Interviewer: The target is the ArnR1-like winged helix-turn-helix domain-containing protein from a Candidatus Verstraetearchaeota archaeon.

Target sequence: MPKNTLWPSEPLEVSILSILRKRKTMRENELFDNLRQQHNNLSPKEFNKALMKLEIWGKILVTVTKRGLRNISLIEGEYGR

Starting binder: SKREKKRLLRRLRRMLRRFKRRYRSAARRYGALAEMIAEQEGDDENEEDHEENKEYGREVIRQYRRTIRLLKALIRILEEELENQ

A model of the two together, with the target as the first chain:
């Protein structure tokens, strides 16, 4: 791959946590749109894989509204124990 | 060394306990979600989003199971190495 399509940039999971540290809770689509500014050509599949990793490691909580929309919330403190 | 392996084993066992706890919590949450969606099945115009959310939850559970299996396997390998020293 040419170097310009995958620069040495921060991992996606780090970017997600950086945004959530400021916002605490975000709607999934808003988070995805913000991430695309830093991660060119970010796919929904890659995004979901990153969310799942963060969830199983105890860094975020994913909640679903009755309308089926996902909210992504930062979990603070639990993981460092 | 033998001491280093024992320290790693304690860390892996703690990690396994944490993942099991989080797994049980996730299983409850995604089970409750699936039940909520089942109460709405039929005419709901949000059906596509609900199917995506069910699949997301199933994949999270699969990933928990995979990670827990990996930790158990690593622990077994390390236990066998310590037994053979």
């Amino acid at each position: 791959m040419p170097k310009n399509t995958l620069w040495p940039s921060e991992p996606l999971e780090v970017s997600i946590l950086s945004i959530l540290r400021k916002r605490k809770t975000m709607r999934e689509n808003e988070l995805f749109d913000n991430l695309r500014q830093q991660h060119n050509n970010l796919s929904p599949k890659e995004f979901n894989k990153a969310l799942m990793k963060l969830e199983i490691w105890g860094k975020i909580l994913v909640t679903v509204t009755k309308r089926g929309l996902r909210n992504i919330s930062l979990i603070e403190g639990e993981y460092g124990r | 060394s033998k001491r280093e392996k024992k320290r790693l084993l304690r860390r892996l066992r703690r990690m396994l306990r944490r993942f099991k706890r989080r797994y049980r919590s996730a299983a409850r949450r995604y089970g409750a979600l699936a039940e909520m969606i089942a109460e709405q099945e039929g005419d709901d115009e949000n059906e596509e989003d609900h199917e995506e959310n069910k699949e997301y939850g199933r994949e999270v559970i699969r990933q928990y199971r995979r990670t827990i299996r990996l930790l158990k396997a690593l622990i077994r390998i390390l236990e066998e190495e310590l037994e053979n020293q």

Designer: Every structure and binding effect here is computed, not measured.

Interviewer: The first candidate combines L33Y and Y64V. Binder L33 rests against target V64, while binder Y64 touches target I56 and hydrogen-bonds to the E55 backbone. Is it predicted to bind more tightly than the starting design, our template?

Designer: No, far less tightly, with no reliable placement on the target. Valine cannot make that hydrogen bond, and tyrosine may crowd position 33; either could be responsible.

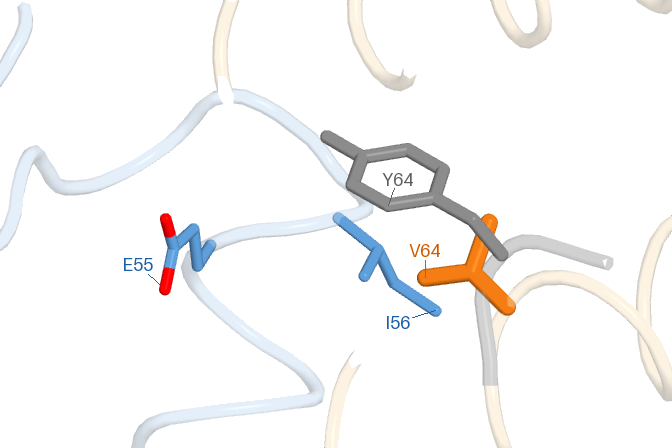
Y64V overlaid on the earlier pose near target E55 and I56, with the old side chain gray, the new one orange and target residues blue. These views use one predicted model apiece and draw its polar contacts as dashes; only those that persist from model to model count as bonds in the text.

Interviewer: Binder R22 hydrogen-bonds to the target's I56 backbone and contacts W57 and G58. Would I regret ordering R22K?

Designer: Probably; predicted binding gets much worse. Lysine bonds to the target's G80 backbone instead, and binder R29, V60 and Y64 each lose an interaction. Charge alone apparently cannot replace arginine's broad, hydrogen-bonding tip.

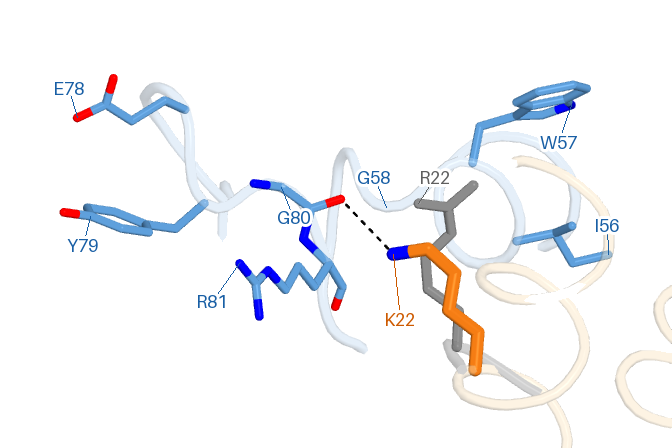
R22K with target I56, W57, G58 and G80.

Interviewer: Binder F19 lies against target I56 and W57. Does F19D leave binding intact?

Designer: No, it severely impairs predicted binding, and the docking becomes uncertain. A small charged group likely suits this hydrophobic patch poorly.

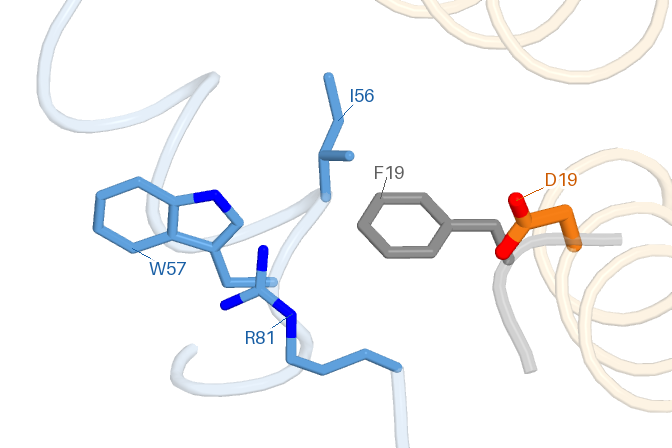
F19D near target I56 and W57.

Interviewer: R22L changes that same arginine, alongside M36L, where the methionine meets target K66. Does the binder hold on any differently?

Designer: Yes, it is predicted to lose hold. L22 keeps only target G58, and L36 just grazes K66. Backbone hydrogen bonds appear from binder R18, Y56 and Y64, but seemingly don't compensate. I can't divide the blame between the substitutions.

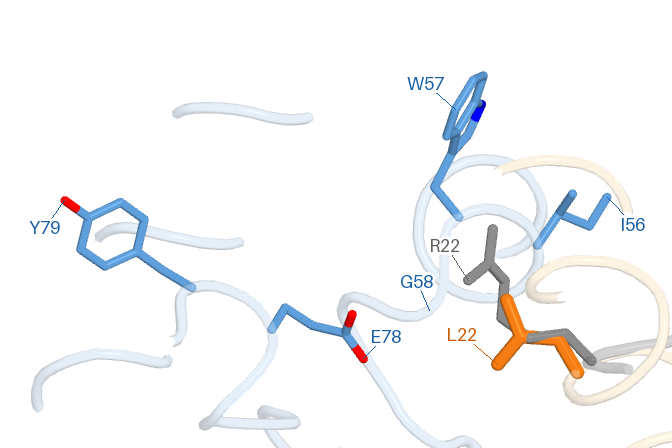
R22L with target I56, W57 and G58.

Interviewer: F19P replaces the ring beside target I56 and W57, and N46M replaces an asparagine touching target R67. Do we expect tighter binding?

Designer: No, far weaker, without a dependable bound structure. I suspect the proline, which removes the ring and can distort the binder's first helix, though it isn't tested alone.

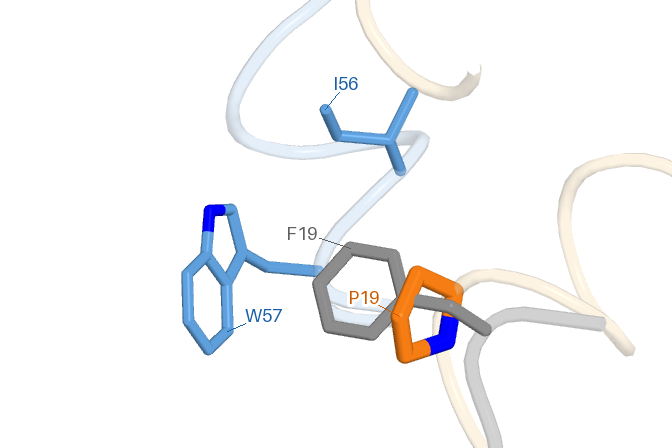
F19P overlaid on the earlier pose near target I56 and W57.

Interviewer: Binder S25, in the first helix, makes no consistent contact with the target. Would I regret S25K?

Designer: No, it improves predicted binding and becomes the template. Lysine makes no consistent contact either, so the contacts don't explain the gain. It may simply favor a helix more than serine does.

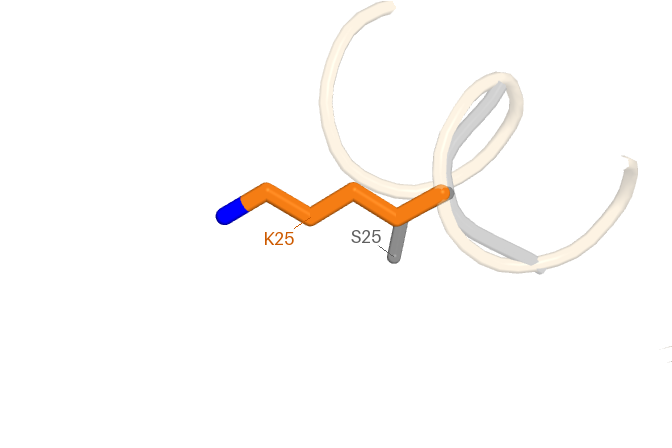
S25K, with no target residue close enough to draw.

Interviewer: Binder V60 sits against target M52 and E55. Does V60I, together with Y64V at the tyrosine that meets target E55 and I56, leave binding intact?

Designer: No, predicted binding suffers badly, and no convincing complex forms. Both candidates containing Y64V fare this way, which casts suspicion on it, but isoleucine's extra bulk could also matter.

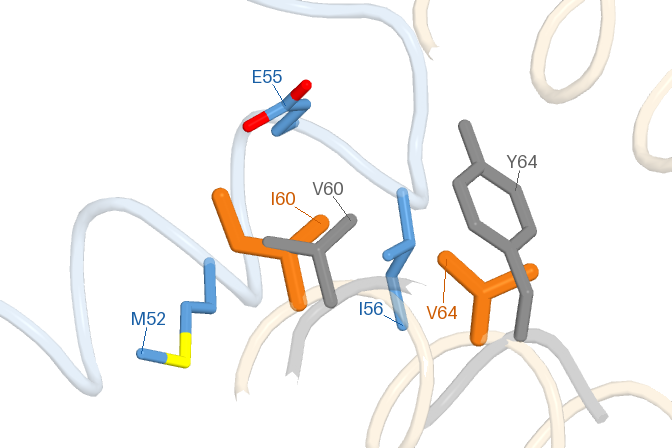
V60I and Y64V overlaid on the earlier pose near target M52, E55 and I56.

Interviewer: Binder R21 is near the similarly charged target R81, and binder Y30 hydrogen-bonds to target E55. With R21V and Y30F, does the hold change?

Designer: Yes, the modelled hold weakens. V21 has no lasting contact, F30 only brushes target E55 and V62, and binder V60 loses E55, although new hydrogen bonds reach target V62 and R70. Losing the tyrosine hydroxyl plausibly outweighs any relief from repulsion, but neither substitution is isolated.

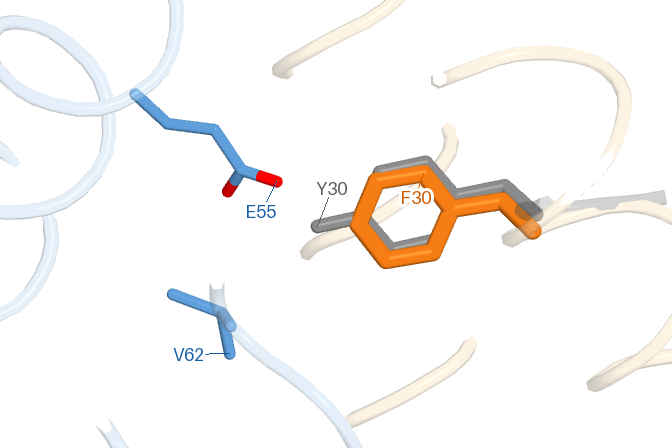
Y30F with target E55 and V62.

Interviewer: In the template, binder Q63 touches target M52. Does Q63E bind more tightly?

Designer: No, less tightly in the prediction. Glutamate contacts target I56 instead, and binder Y64 loses its bond to the E55 backbone. The neutral amide may fit better beside methionine.

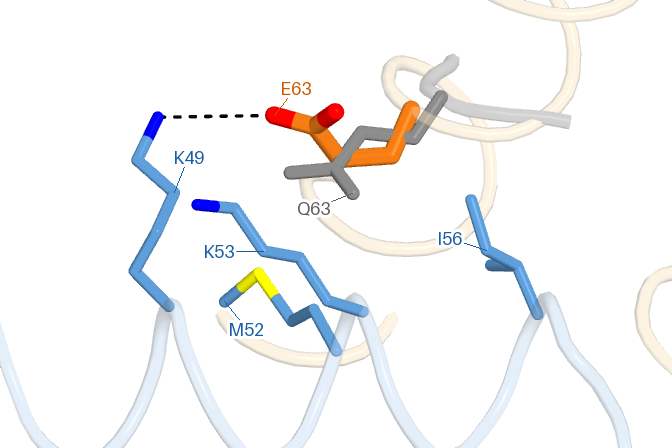
Q63E with target K49, M52, K53 and I56.

Interviewer: Back to the valine against target M52 and E55: would I regret V60W?

Designer: Probably; expected binding is far worse, and the binder finds no clear position. Tryptophan is likely too large for this closely packed spot in the second helix.

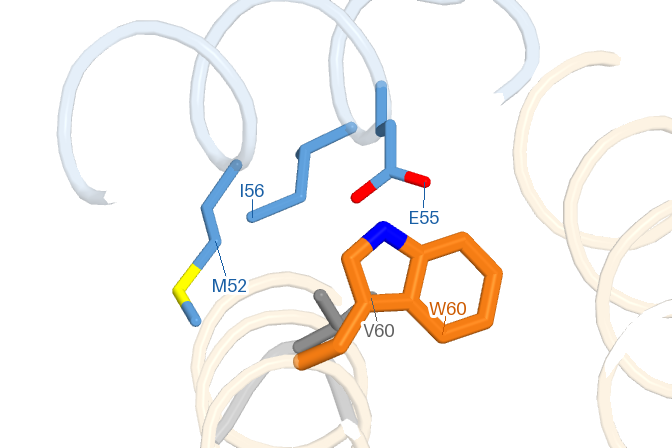
V60W near target M52, E55 and I56.

Interviewer: N46W and Q63A change the residues touching target R67 and M52, respectively. Is binding left intact?

Designer: No, the pair impairs predicted binding. W46 still meets R67, while A63 trades M52 for target I56. That echoes Q63E and suggests the M52 contact matters, though the tryptophan may contribute.

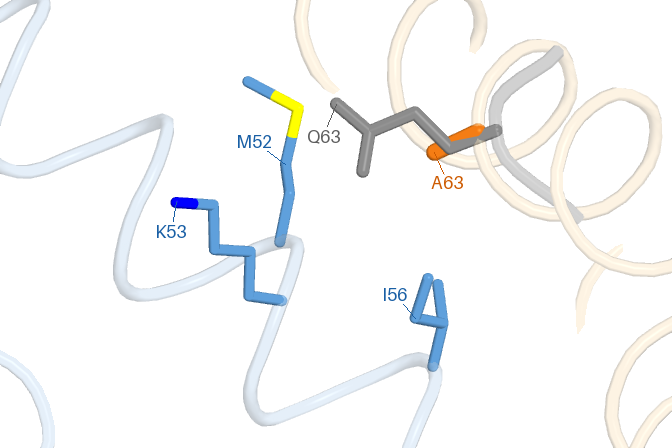
Q63A with target M52, K53 and I56.

Interviewer: In this template, binder R22 adds a salt bridge with target E78 to its I56, W57 and G58 contacts, and binder M36 still meets target K66. Do R22Q and M36P alter the hold?

Designer: Yes, the predicted hold drops sharply, leaving the arrangement unresolved. Glutamine lacks arginine's reach and charge, and proline may break the helix. Either could suffice.

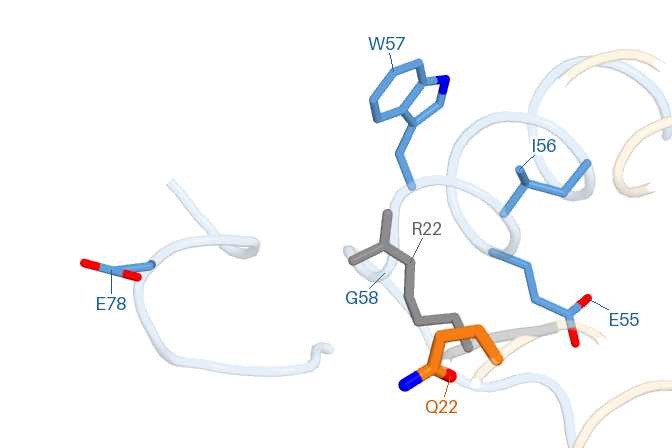
R22Q near target I56, W57, G58 and E78.

Interviewer: Does N46Q, lengthening the amide beside target R67, bind more tightly?

Designer: No, about as tightly, as modelled, so the template stays. Glutamine keeps the R67 contact, suggesting there is room for a slightly longer side chain.

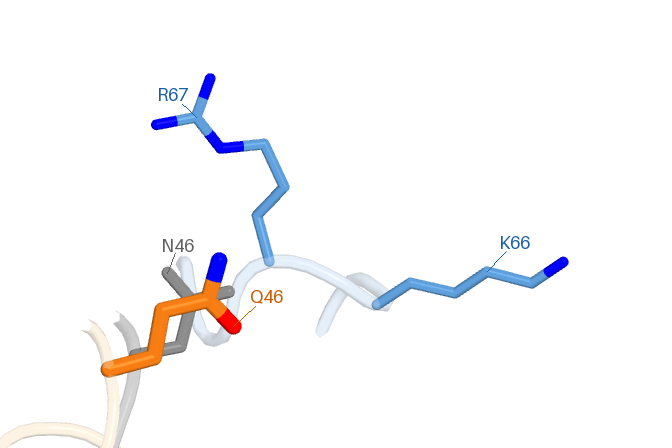
N46Q with target K66 and R67.

Interviewer: Binder E59 leans on target M52. Would I regret E59P?

Designer: Probably; computed binding is much worse, with no trustworthy docking. Proline lacks the backbone hydrogen a helix needs, so it likely disturbs the stretch carrying binder Y56, V60 and Y64.

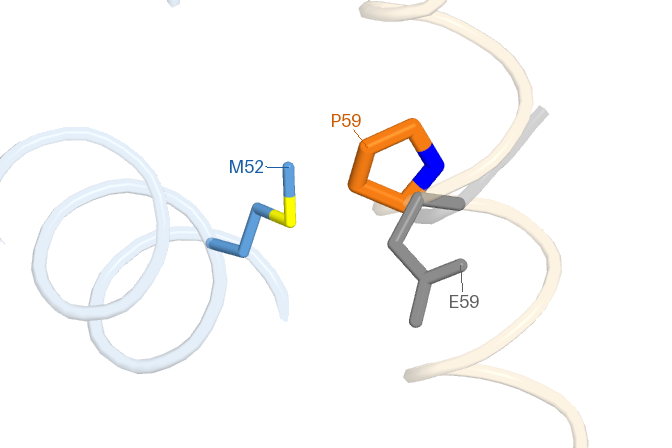
E59P overlaid on the earlier pose near target M52.

Interviewer: Binder R29 forms a salt bridge with target E55 and lies against L61. Does R29L leave binding intact?

Designer: No, it greatly impairs predicted binding, and the placement is doubtful. Leucine offers hydrophobic surface but cannot pair with E55, so the salt bridge looks important.

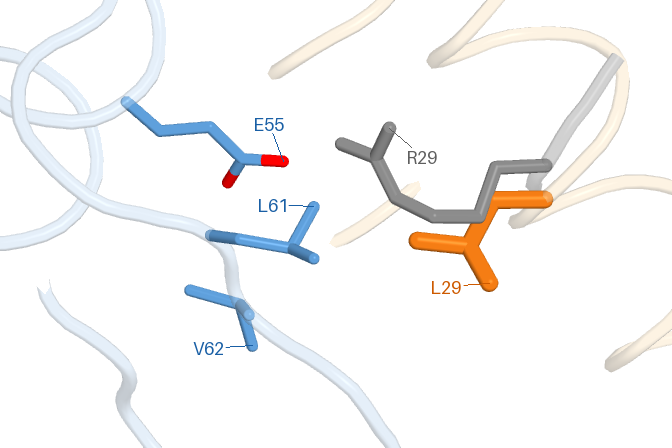
R29L near target E55, L61 and V62.

Interviewer: Binder D49 only skims target R67 and G68, and E59 contacts target M52. With D49N and E59T, does it hold on differently?

Designer: Not really; the prediction is about the same, and we keep the template. N49 settles against G68 and T59 retains M52, while binder M15 loses target W57. Neither acidic group seems essential, though opposing effects could cancel.

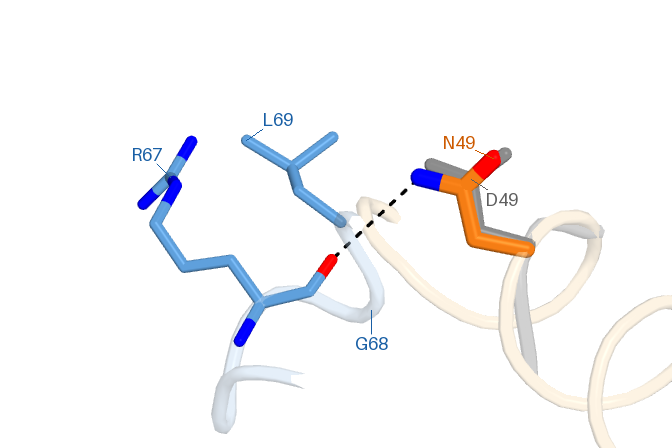
D49N with target R67, G68 and L69.

Interviewer: R21Y replaces the arginine near target R81, and D49A the aspartate skimming target R67 and G68. Does this candidate bind more tightly?

Designer: Yes, it is predicted to bind more tightly and becomes the template. Y21 lightly contacts R81, A49 nestles against G68, and binder H50 gains a hydrogen bond to the target's K66 backbone. Less repulsion and a closer approach to that loop could both help; neither substitution earns the credit alone.

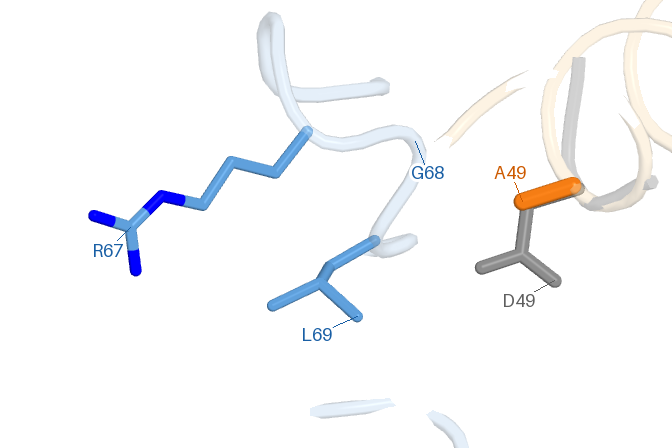
D49A with target R67, G68 and L69.

Interviewer: Which design comes out best overall?

Designer: That one, carrying R21Y, S25K and D49A. Its predicted binding is better than the starting design's, and its interface is modelled with confidence.

Final binder: SKREKKRLLRRLRRMLRRFKYRYRKAARRYGALAEMIAEQEGDDENEEAHEENKEYGREVIRQYRRTIRLLKALIRILEEELENQ

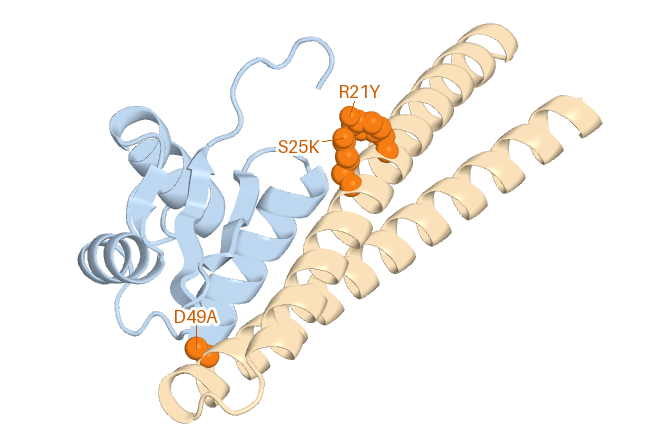
The final complex, with the target pale blue, the binder pale orange and side chains that differ from the start as orange spheres.

Interviewer: What does this target want from a binder?

Designer: The predictions favor two unbroken helices covering target M52, E55, I56 and W57. On the binder's first helix, single substitutions support a hydrophobic ring at 19 against I56 and W57, arginine at 22 for the I56 backbone, and arginine at 29 to pair with E55. On the second, they support compact valine at 60 and glutamine at 63, both against M52.

Binder Y30 and Y64 hydrogen-bond to target E55 and look worth keeping, though they change only in pairs. Binder N53 and Y56 make broad contacts, including target R70, but go untested.

The predicted gains come at the margins: lysine at binder 25, and tyrosine at 21 together with alanine at 49. Position 46 accepts either amide. The predictions argue against proline in these helices, an acidic residue at 19 or 63, great bulk at 60, and replacing R22 or R29, even with lysine in the case of R22.